# Side-chain recognition at the surface of an Rrf2 family regulator

The target is a transcriptional regulator of the Rrf2 family from Acetobacteraceae, and its binder is a helical miniprotein of 77 residues.

Target sequence: MRLLASTDFALRILLKLGEDPARQLSTEELSAGIGVPRNHVQKIVQYLATAGLVRTQRGARGGVTLARPASEIRIGAVVRRLEAGQALVECFRADGGACCFSPTCRLAGTLGDAREAFMAVLDRTSLAACLTPLQHFVDDGPL

Starting binder: SEKEEILREYGLDIEVLKTGDREAIVEEVKKAIKNGDKPINMDILVIISDYLEEEAGMSKDDALQLYFRLFDILMNQ

A model of the two together, with the target as the first chain:
Amino acid sequence: MRLLASTDFALRILLKLGEDPARQLSTEELSAGIGVPRNHVQKIVQYLATAGLVRTQRGARGGVTLARPASEIRIGAVVRRLEAGQALVECFRADGGACCFSPTCRLAGTLGDAREAFMAVLDRTSLAACLTPLQHFVDDGPL
Amino acid sequence: SEKEEILREYGLDIEVLKTGDREAIVEEVKKAIKNGDKPINMDILVIISDYLEEEAGMSKDDALQLYFRLFDILMNQ
Repeated sequence: MRLLASTDFALRILLKLGEDPARQLSTEELSAGIGVPRNHVQKIVQYLATAGLVRTQRGARGGVTLARPASEIRIGAVVRRLEAGQALVECFRADGGACCFSPTCRLAGTLGDAREAFMAVLDRTSLAACLTPLQHFVDDGPL
Repeated sequence: SEKEEILREYGLDIEVLKTGDREAIVEEVKKAIKNGDKPINMDILVIISDYLEEEAGMSKDDALQLYFRLFDILMNQ
């Protein structure tokens, strides 16, 4: 099982926002915080906003925040949305792929079960469950 | 359009992009990455996504999902 790099980055963005949900972070701050180019972060944030996971605000005091509580964000829902249209193997493609064993392949059935087991763990996991305690003594806020 | 002109310079067939067929577009971009005179970079992927949404009738959600697939292809070639 391989996730798209952008799925990993989206999860990192959500974790970063969840560390202090009251604090708005700019795309520049997110880019620096997760080590991903700013223009790519902008695309991920746009997507997360269309999914109702983040809120963006324009202007000099603008930034990105979670659109709902971290306890209501399912990791599996994020992964399913970003991985939409990706097949685990050839025979899971919408066109059936190039696999000549597709209709009766027991391996495809087993791989499907493994995929659902992987997703079941993520579906029952909230973003909140993945967060660490907020307070860091070194960076206690802007002042 | 200006985006079409740029994309043609990078070896992309605009008529394929206009189809809105995700798999055809992915294959077109893969060909341009391998065989194009100008190397495809992240800025071109952004232009592809914006073009598909703004000028080729693809929904914002679909254009962004396609962008993430293309980014993964570019970074893992």

The site is largely helical. It includes the target's Ala5, Ser6 and Phe9, a stretch from Asn39 to Thr50, and Arg81 and Leu82, with loop residues such as Leu4 and Gln86 alongside. The binder meets it with helices 4 and 5.

All structures and outcomes described here are computed predictions, and none has been measured. Each trial makes substitutions in the current lead, initially the starting binder, and is judged against it.

## Trial 1: Ile47 to Glu, Asp61 to Glu

Predicted affinity rises, and this variant becomes the current lead. On helix 5, Glu61 keeps the salt bridge that aspartate makes with the target's Arg81, and its longer chain also lies against the target's Tyr47. Binder position 47, on helix 4, has no lasting target contact in either form. The added reach at 61 is the likelier cause, though it is not tested alone.

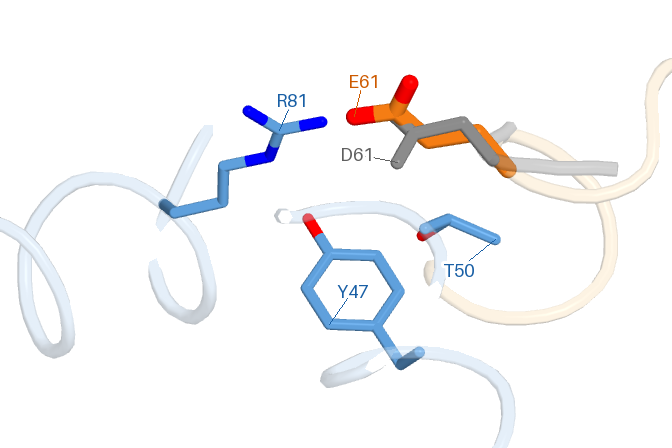
Asp61 to Glu near the target's Tyr47, Thr50 and Arg81, with the old side chain gray, the new one orange and target residues blue. In every panel, a dashed line is a polar contact in that particular model; the text counts only contacts that most of the models share.

## Trial 2: Ser59 to Pro, Lys60 to Gln

Predicted binding is essentially unchanged, so the lead stays. Loop position 59 remains clear of the target, while Gln60 rests on the target's Thr50 as lysine does, suggesting that this contact needs no positive charge. The binder's Asp72 loses its hydrogen bond to the backbone of target Ala5 at no evident net cost.

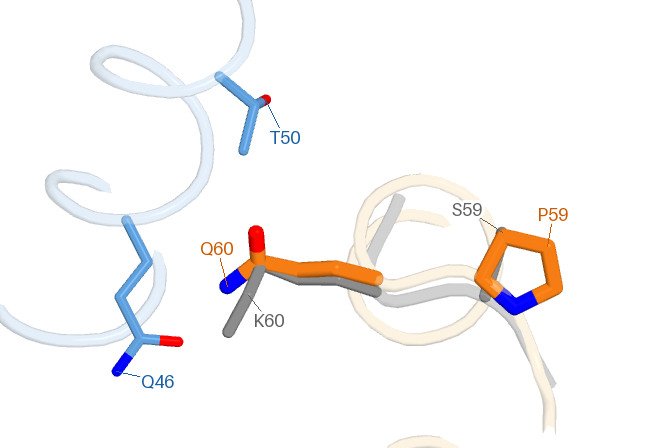
Lys60 to Gln and Ser59 to Pro, with the target's Gln46 and Thr50.

## Trial 3: Met42 to Lys, Tyr67 to Lys

By the model, this variant is much less likely to bind, and it is dropped. In the lead, Met42 on helix 4 covers the target's Pro37, Asn39 and His40. Tyr67 on helix 5 hydrogen-bonds to that histidine and touches target Lys43. The variant cannot be placed reliably, perhaps because both substitutions bring positive charge near Lys43.

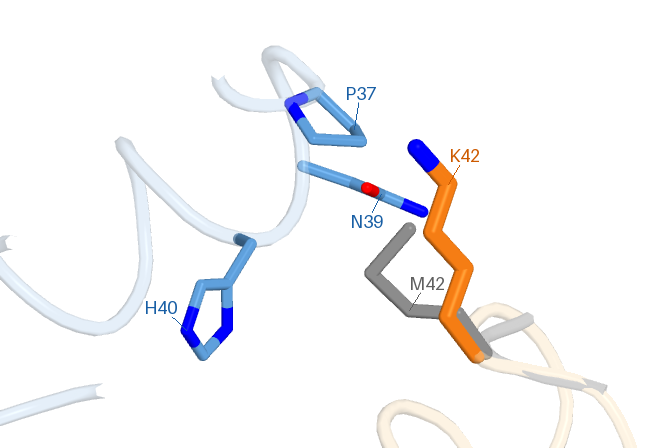
Met42 to Lys, overlaid on the lead's pose, with the target's Pro37, Asn39 and His40.

## Trial 4: Glu23 to Trp, Phe68 to Met

Computed binding goes down sharply, and neither substitution is kept. Phe68, on helix 5, nestles among the target's Ser6, His40, Lys43, Ile44, Tyr47 and Leu82. Methionine no longer reaches His40 or Leu82, so a flexible chain seems to fill this hollow less well than a broad ring. Position 23, on helix 3, only grazes target Arg93 in either form.

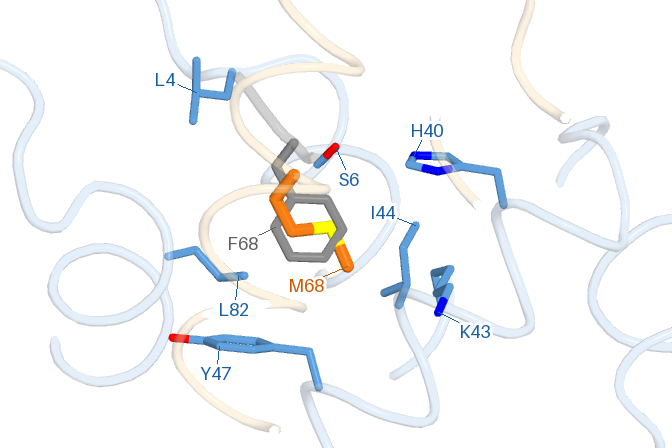
Phe68 to Met among the target's Leu4, Ser6, His40, Lys43, Ile44, Tyr47 and Leu82.

## Trial 5: Gln65 to Phe, Arg69 to Phe

Predicted affinity falls steeply, leaving the lead in place. Both new rings on helix 5 find partners: Phe65 meets the target's Tyr47 and Gly85, and Phe69 its Gln86 and Val89. However, Gln65's hydrogen bond to Tyr47 disappears, and the binder's Glu61 loses both Tyr47 and its salt bridge to Arg81. These losses appear to outweigh the new packing and the removal of a positive charge near target Arg93.

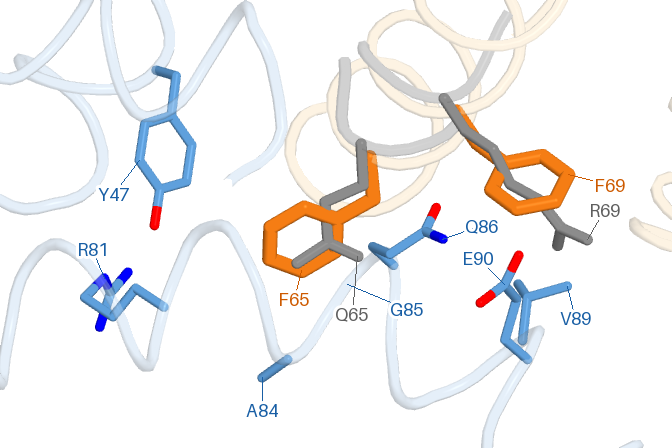
Gln65 to Phe and Arg69 to Phe near the target's Tyr47, Arg81, Gly85, Gln86 and Val89.

## Trial 6: Asp43 to His, Leu64 to Arg

Predicted binding is greatly reduced, and the pair is discarded. In the lead, Asp43 on helix 4 hydrogen-bonds to the target's Asn39, and Leu64 on helix 5 sits against its Lys43, Gln46 and Tyr47. No dependable arrangement emerges for the variant. A bulky, charged arginine may fit poorly in leucine's place, although the histidine could also contribute.

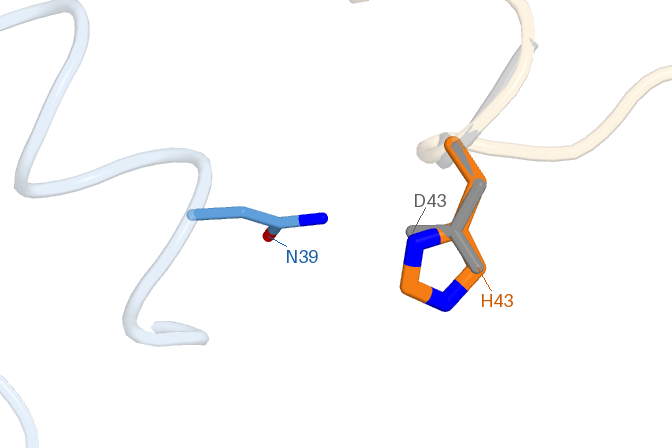
Asp43 to His, superimposed on the lead's pose, beside the target's Asn39.

## Trial 7: Gln65 to His, Phe71 to Tyr

Computed binding holds about level, and the lead is retained. His65 gives up the target's Tyr47 but hydrogen-bonds to the backbone of its Leu82 and Ala84, apparently an even exchange. On helix 5, Tyr71 preserves phenylalanine's contacts with the target's Phe9 and His40.

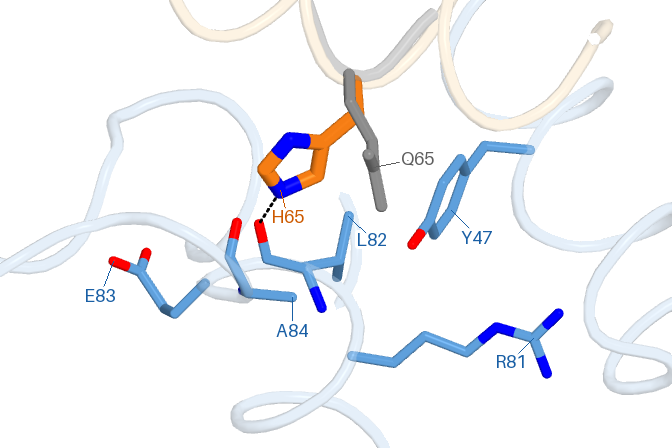
Gln65 to His beside the target's Tyr47, Arg81, Leu82 and Ala84.

## Trial 8: Glu61 to Trp, Asp72 to Phe

The model finds binding far less likely, so the variant is set aside. Trp61 still touches the target's Tyr47 and hydrogen-bonds to nearby backbone, but cannot form the salt bridge with its Arg81. Asp72, on helix 5, pairs with target Arg2, touches Leu4 and hydrogen-bonds to the Ala5 backbone, whereas Phe72 merely brushes Ala5. The binder shifts, and new contacts from its Ser49 and Glu53 to target Lys43 evidently fail to compensate.

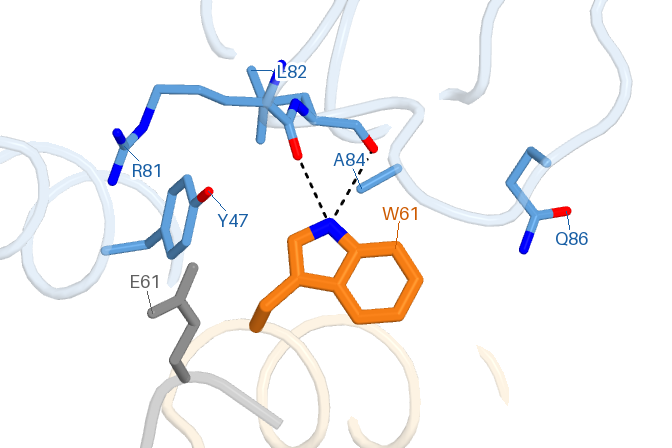
Glu61 to Trp with the target's Tyr47, Arg81, Leu82, Ala84 and Gln86.

## Trial 9: Tyr67 to Arg, Asp72 to Pro

Predicted affinity falls a long way, and the lead stands. The variant's placement is too uncertain to yield contacts. Arg67 would replace a ring that lies against the target's His40 and Lys43 with a positive charge. Pro72 removes the carboxylate serving the target's Arg2 and Ala5, and may distort helix 5. Either could be responsible.

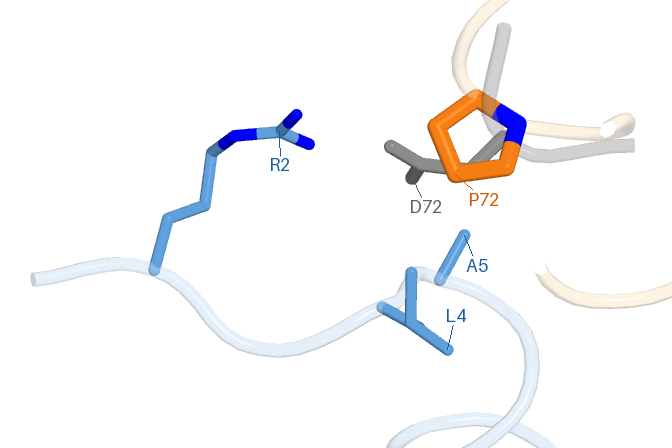
Asp72 to Pro, laid onto the lead's pose, with the target's Arg2, Leu4 and Ala5.

## Trial 10: Gln65 to Trp, Phe68 to Tyr

Computed binding drops heavily, and both substitutions are abandoned. Again the model gives no trustworthy pose. Tyr68 would bring a hydroxyl into the largely nonpolar hollow by the target's Ile44 and Leu82, while Trp65 may be too bulky for glutamine's place beside target Tyr47.

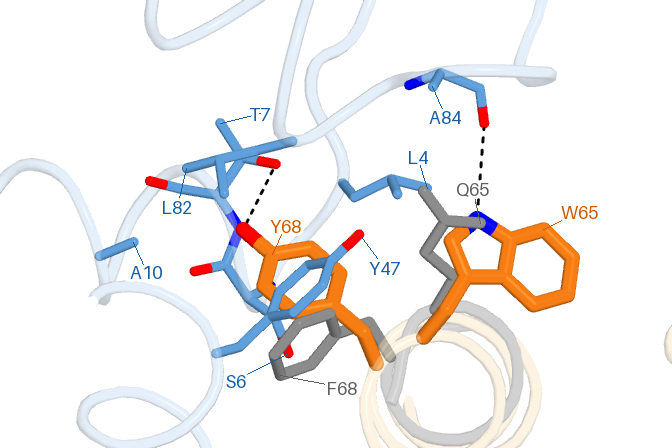
Phe68 to Tyr and Gln65 to Trp, with the target's Leu4, Ser6, Tyr47, Leu82 and Ala84.

## Trial 11: Val46 to Leu, Phe71 to Asp

Predicted binding is much reduced, and the lead carries on. On helix 4, Leu46 touches the target's Lys43 just as valine does. Asp71, however, loses the target's Phe9 and scarcely reaches its His40, while the binder's Met42 and Asp43 both release target Asn39. Exchanging a ring for a short, charged group probably loosens this side of the interface.

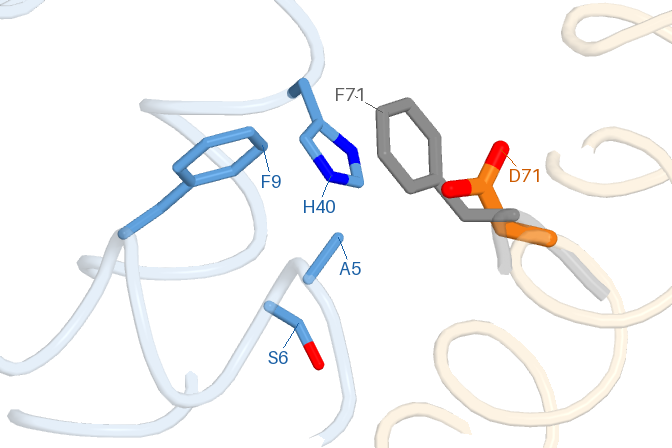
Phe71 to Asp near the target's Ala5, Ser6, Phe9 and His40.

## Trial 12: Arg22 to Glu, Leu64 to Met

Predicted affinity falls markedly, so neither substitution goes forward. Position 22, on helix 3, makes no steady contact, and Met64 retains leucine's target partners, Lys43, Gln46 and Tyr47. Elsewhere, the binder's Met42 loses target Asn39 and its Phe68 loses target Lys43. These modest differences do not readily explain so large a fall.

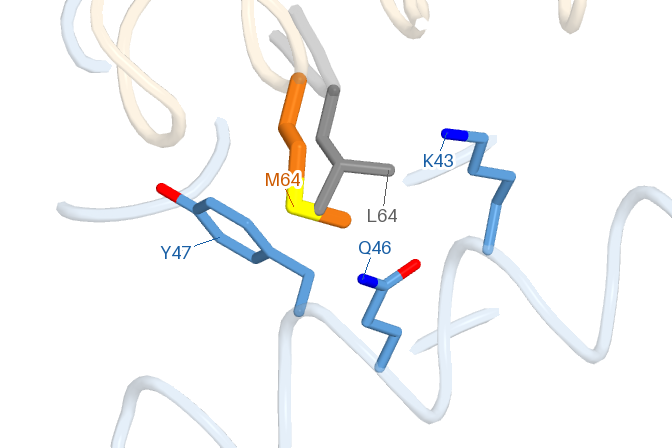
Leu64 to Met against the target's Lys43, Gln46 and Tyr47.

## Trial 13: Asp43 to Leu, Phe71 to Asn

Computed binding goes down, and the lead is kept. Leu43 touches the target's Asn39 but cannot hydrogen-bond to it, and Asn71 holds target His40 but not Phe9. The binder's Arg69 loses target Gln86, and its Asp72 loses the bond to the Ala5 backbone. As with aspartate, a small polar residue at 71 seems a poor replacement for a ring, though Leu43 may share the cost.

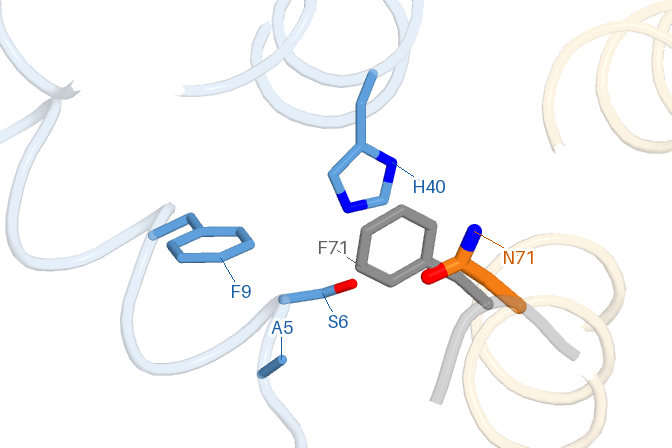
Phe71 to Asn with the target's Ala5, Ser6, Phe9 and His40.

## Trial 14: Tyr67 to Ile, Phe71 to Tyr

Predicted binding is improved, making this variant the current lead. Ile67 gives up the hydrogen bond to the target's His40 and only skims its Lys43. Tyr71 keeps His40 and lies against target Ala5 in place of Phe9. Contacts with the target's Pro37 and Gln86 also lapse, so the contacts do not explain the gain. Tyr71 brought no net benefit in trial 7, which points tentatively to isoleucine or to the combination.

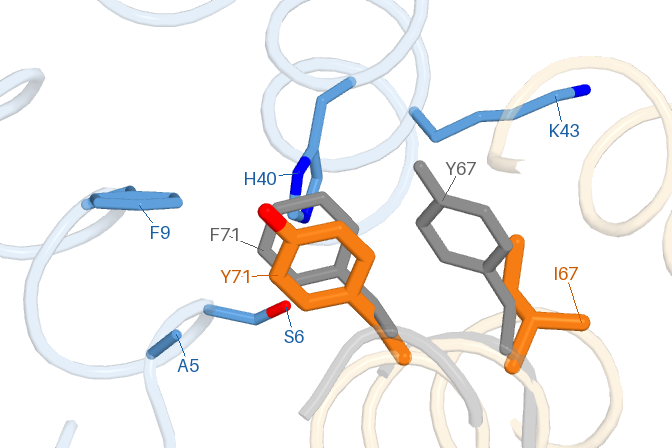
Phe71 to Tyr and Tyr67 to Ile, with the target's Ala5, Ser6, Phe9, His40 and Lys43.

## Trial 15: Glu61 to Leu, Asp72 to Glu

Predicted affinity hardly moves, and the lead remains. Leu61 trades glutamate's bonds to the target's Arg81 and Tyr47 for nonpolar contact with its Tyr47, Leu82 and Ala84. Glu72 forms a salt bridge with target Arg2, but loses Leu4 and the hydrogen bond to Ala5. The binder settles into a shifted pose, in which the Arg81 salt bridge appears dispensable.

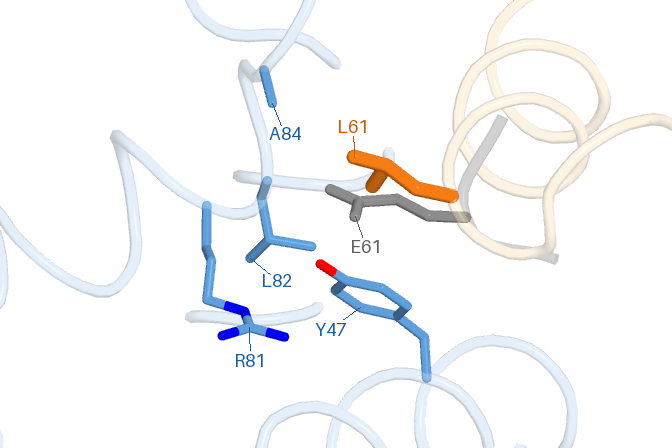
Glu61 to Leu, with the old binder laid onto the new pose, near the target's Tyr47, Arg81, Leu82 and Ala84.

## Trial 16: Val46 to Ala, Ile67 to Tyr

This variant is less likely to bind, by the model, and is not adopted. Tyr67 restores the hydrogen bond to the target's His40, while Ala46 has only a glancing contact with its Lys43. The binder's Met42 regains target Pro37 but leaves Asn39 and His40, and its Lys60 leaves target Thr50. Recovering a hydrogen bond does not ensure a better overall fit.

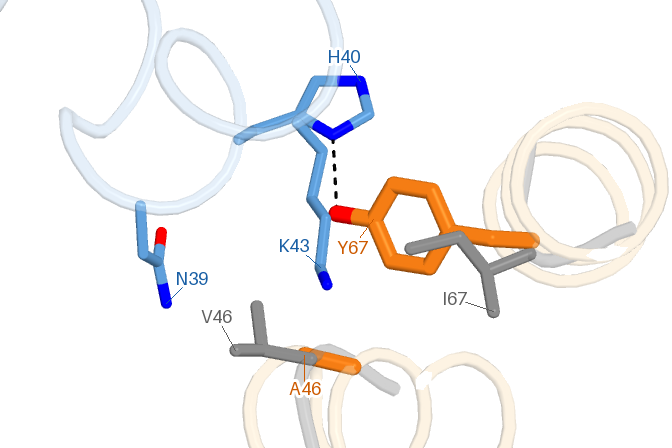
Ile67 to Tyr and Val46 to Ala, with the target's Asn39, His40 and Lys43.

## Trial 17: Lys3 to Arg, Val46 to Ala

Computed binding goes up, and the variant takes over as the current lead. Position 3, on helix 1, has no lasting target contact. Ala46 stays against the target's Lys43, which the binder's Met42 now reaches too, possibly because alanine leaves more room. Arg3 may contribute indirectly, but the result suggests that the fall in trial 16 stems from Tyr67 or its pairing with alanine.

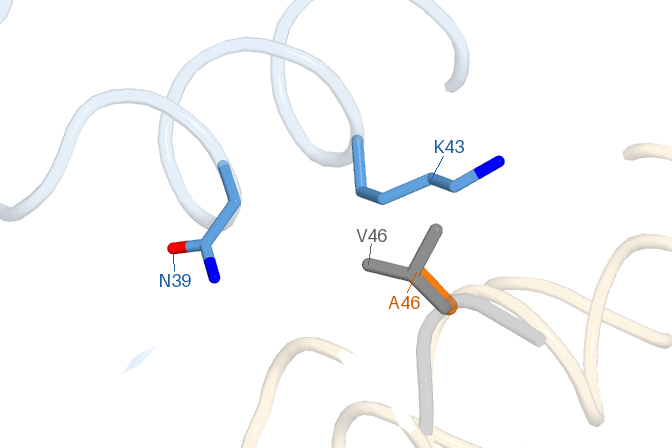
Val46 to Ala beside the target's Asn39 and Lys43.

## Trial 18: Leu64 to Phe, Phe68 to Leu

Predicted binding is severely reduced, and the lead is unaltered. The swap preserves composition, yet the model cannot place the binder with confidence. Phe64 may crowd the target's Gln46 and Tyr47, while Leu68 may underfill the hollow by its Ile44 and Leu82. Shape seems to matter here as well as hydrophobicity.

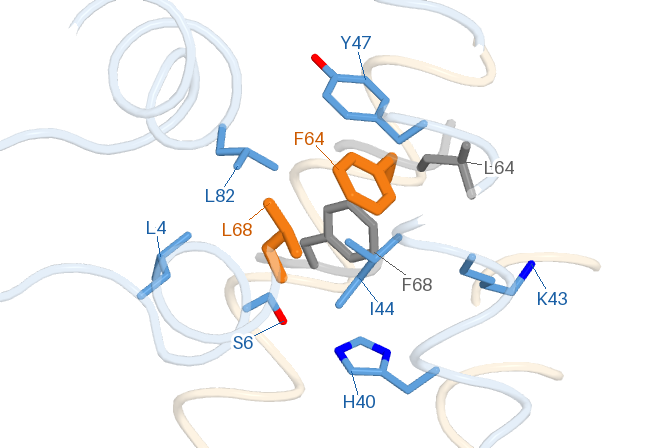
Phe68 to Leu and Leu64 to Phe, with target residues including Ser6, Lys43, Ile44, Tyr47 and Leu82.

## The final design and what the target asks of a binder

The best design is the lead from trial 17, which carries Arg3, Ala46, Glu47, Glu61, Ile67 and Tyr71. Its predicted binding is far better than that of the starting binder, and its interface is modelled with confidence.

Final binder: SEREEILREYGLDIEVLKTGDREAIVEEVKKAIKNGDKPINMDILAEISDYLEEEAGMSKEDALQLIFRLYDILMNQ

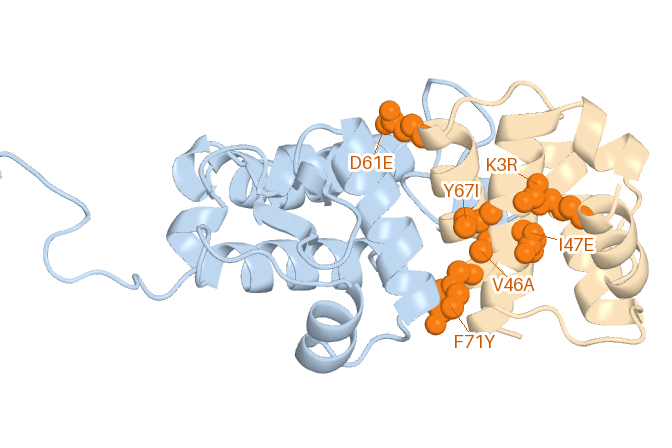
The final complex, with the target pale blue, the binder pale orange and side chains that differ from the start as orange spheres.

The predictions favor a nonpolar core on helix 5, with Leu64 against the target's Lys43, Gln46 and Tyr47, and Phe68 in the hollow by its Ile44 and Leu82. Every variant altering either position fares much worse, although each carries a second substitution. Beside this core, they favor an aromatic ring at 71 against target His40, and isoleucine over tyrosine at 67. On helix 4, the best design has Met42 and a small Ala46 against target Lys43.

Polar groups surround the core. The binder's Asp43 bonds to target Asn39, Asp50 to target Lys43, Glu61 to target Tyr47 and Arg81, and Gln65 and Asp72 to target backbone. There is some latitude here, since variants with Gln60, His65, or Leu61 together with Glu72 hold their predicted affinity.

The substitutions to avoid, on this paired and computed evidence, are positive charges at binder positions 42, 64 and 67, large hydrophobic rings at 61, 65, 69 and 72, small polar residues at 71, and proline at 72.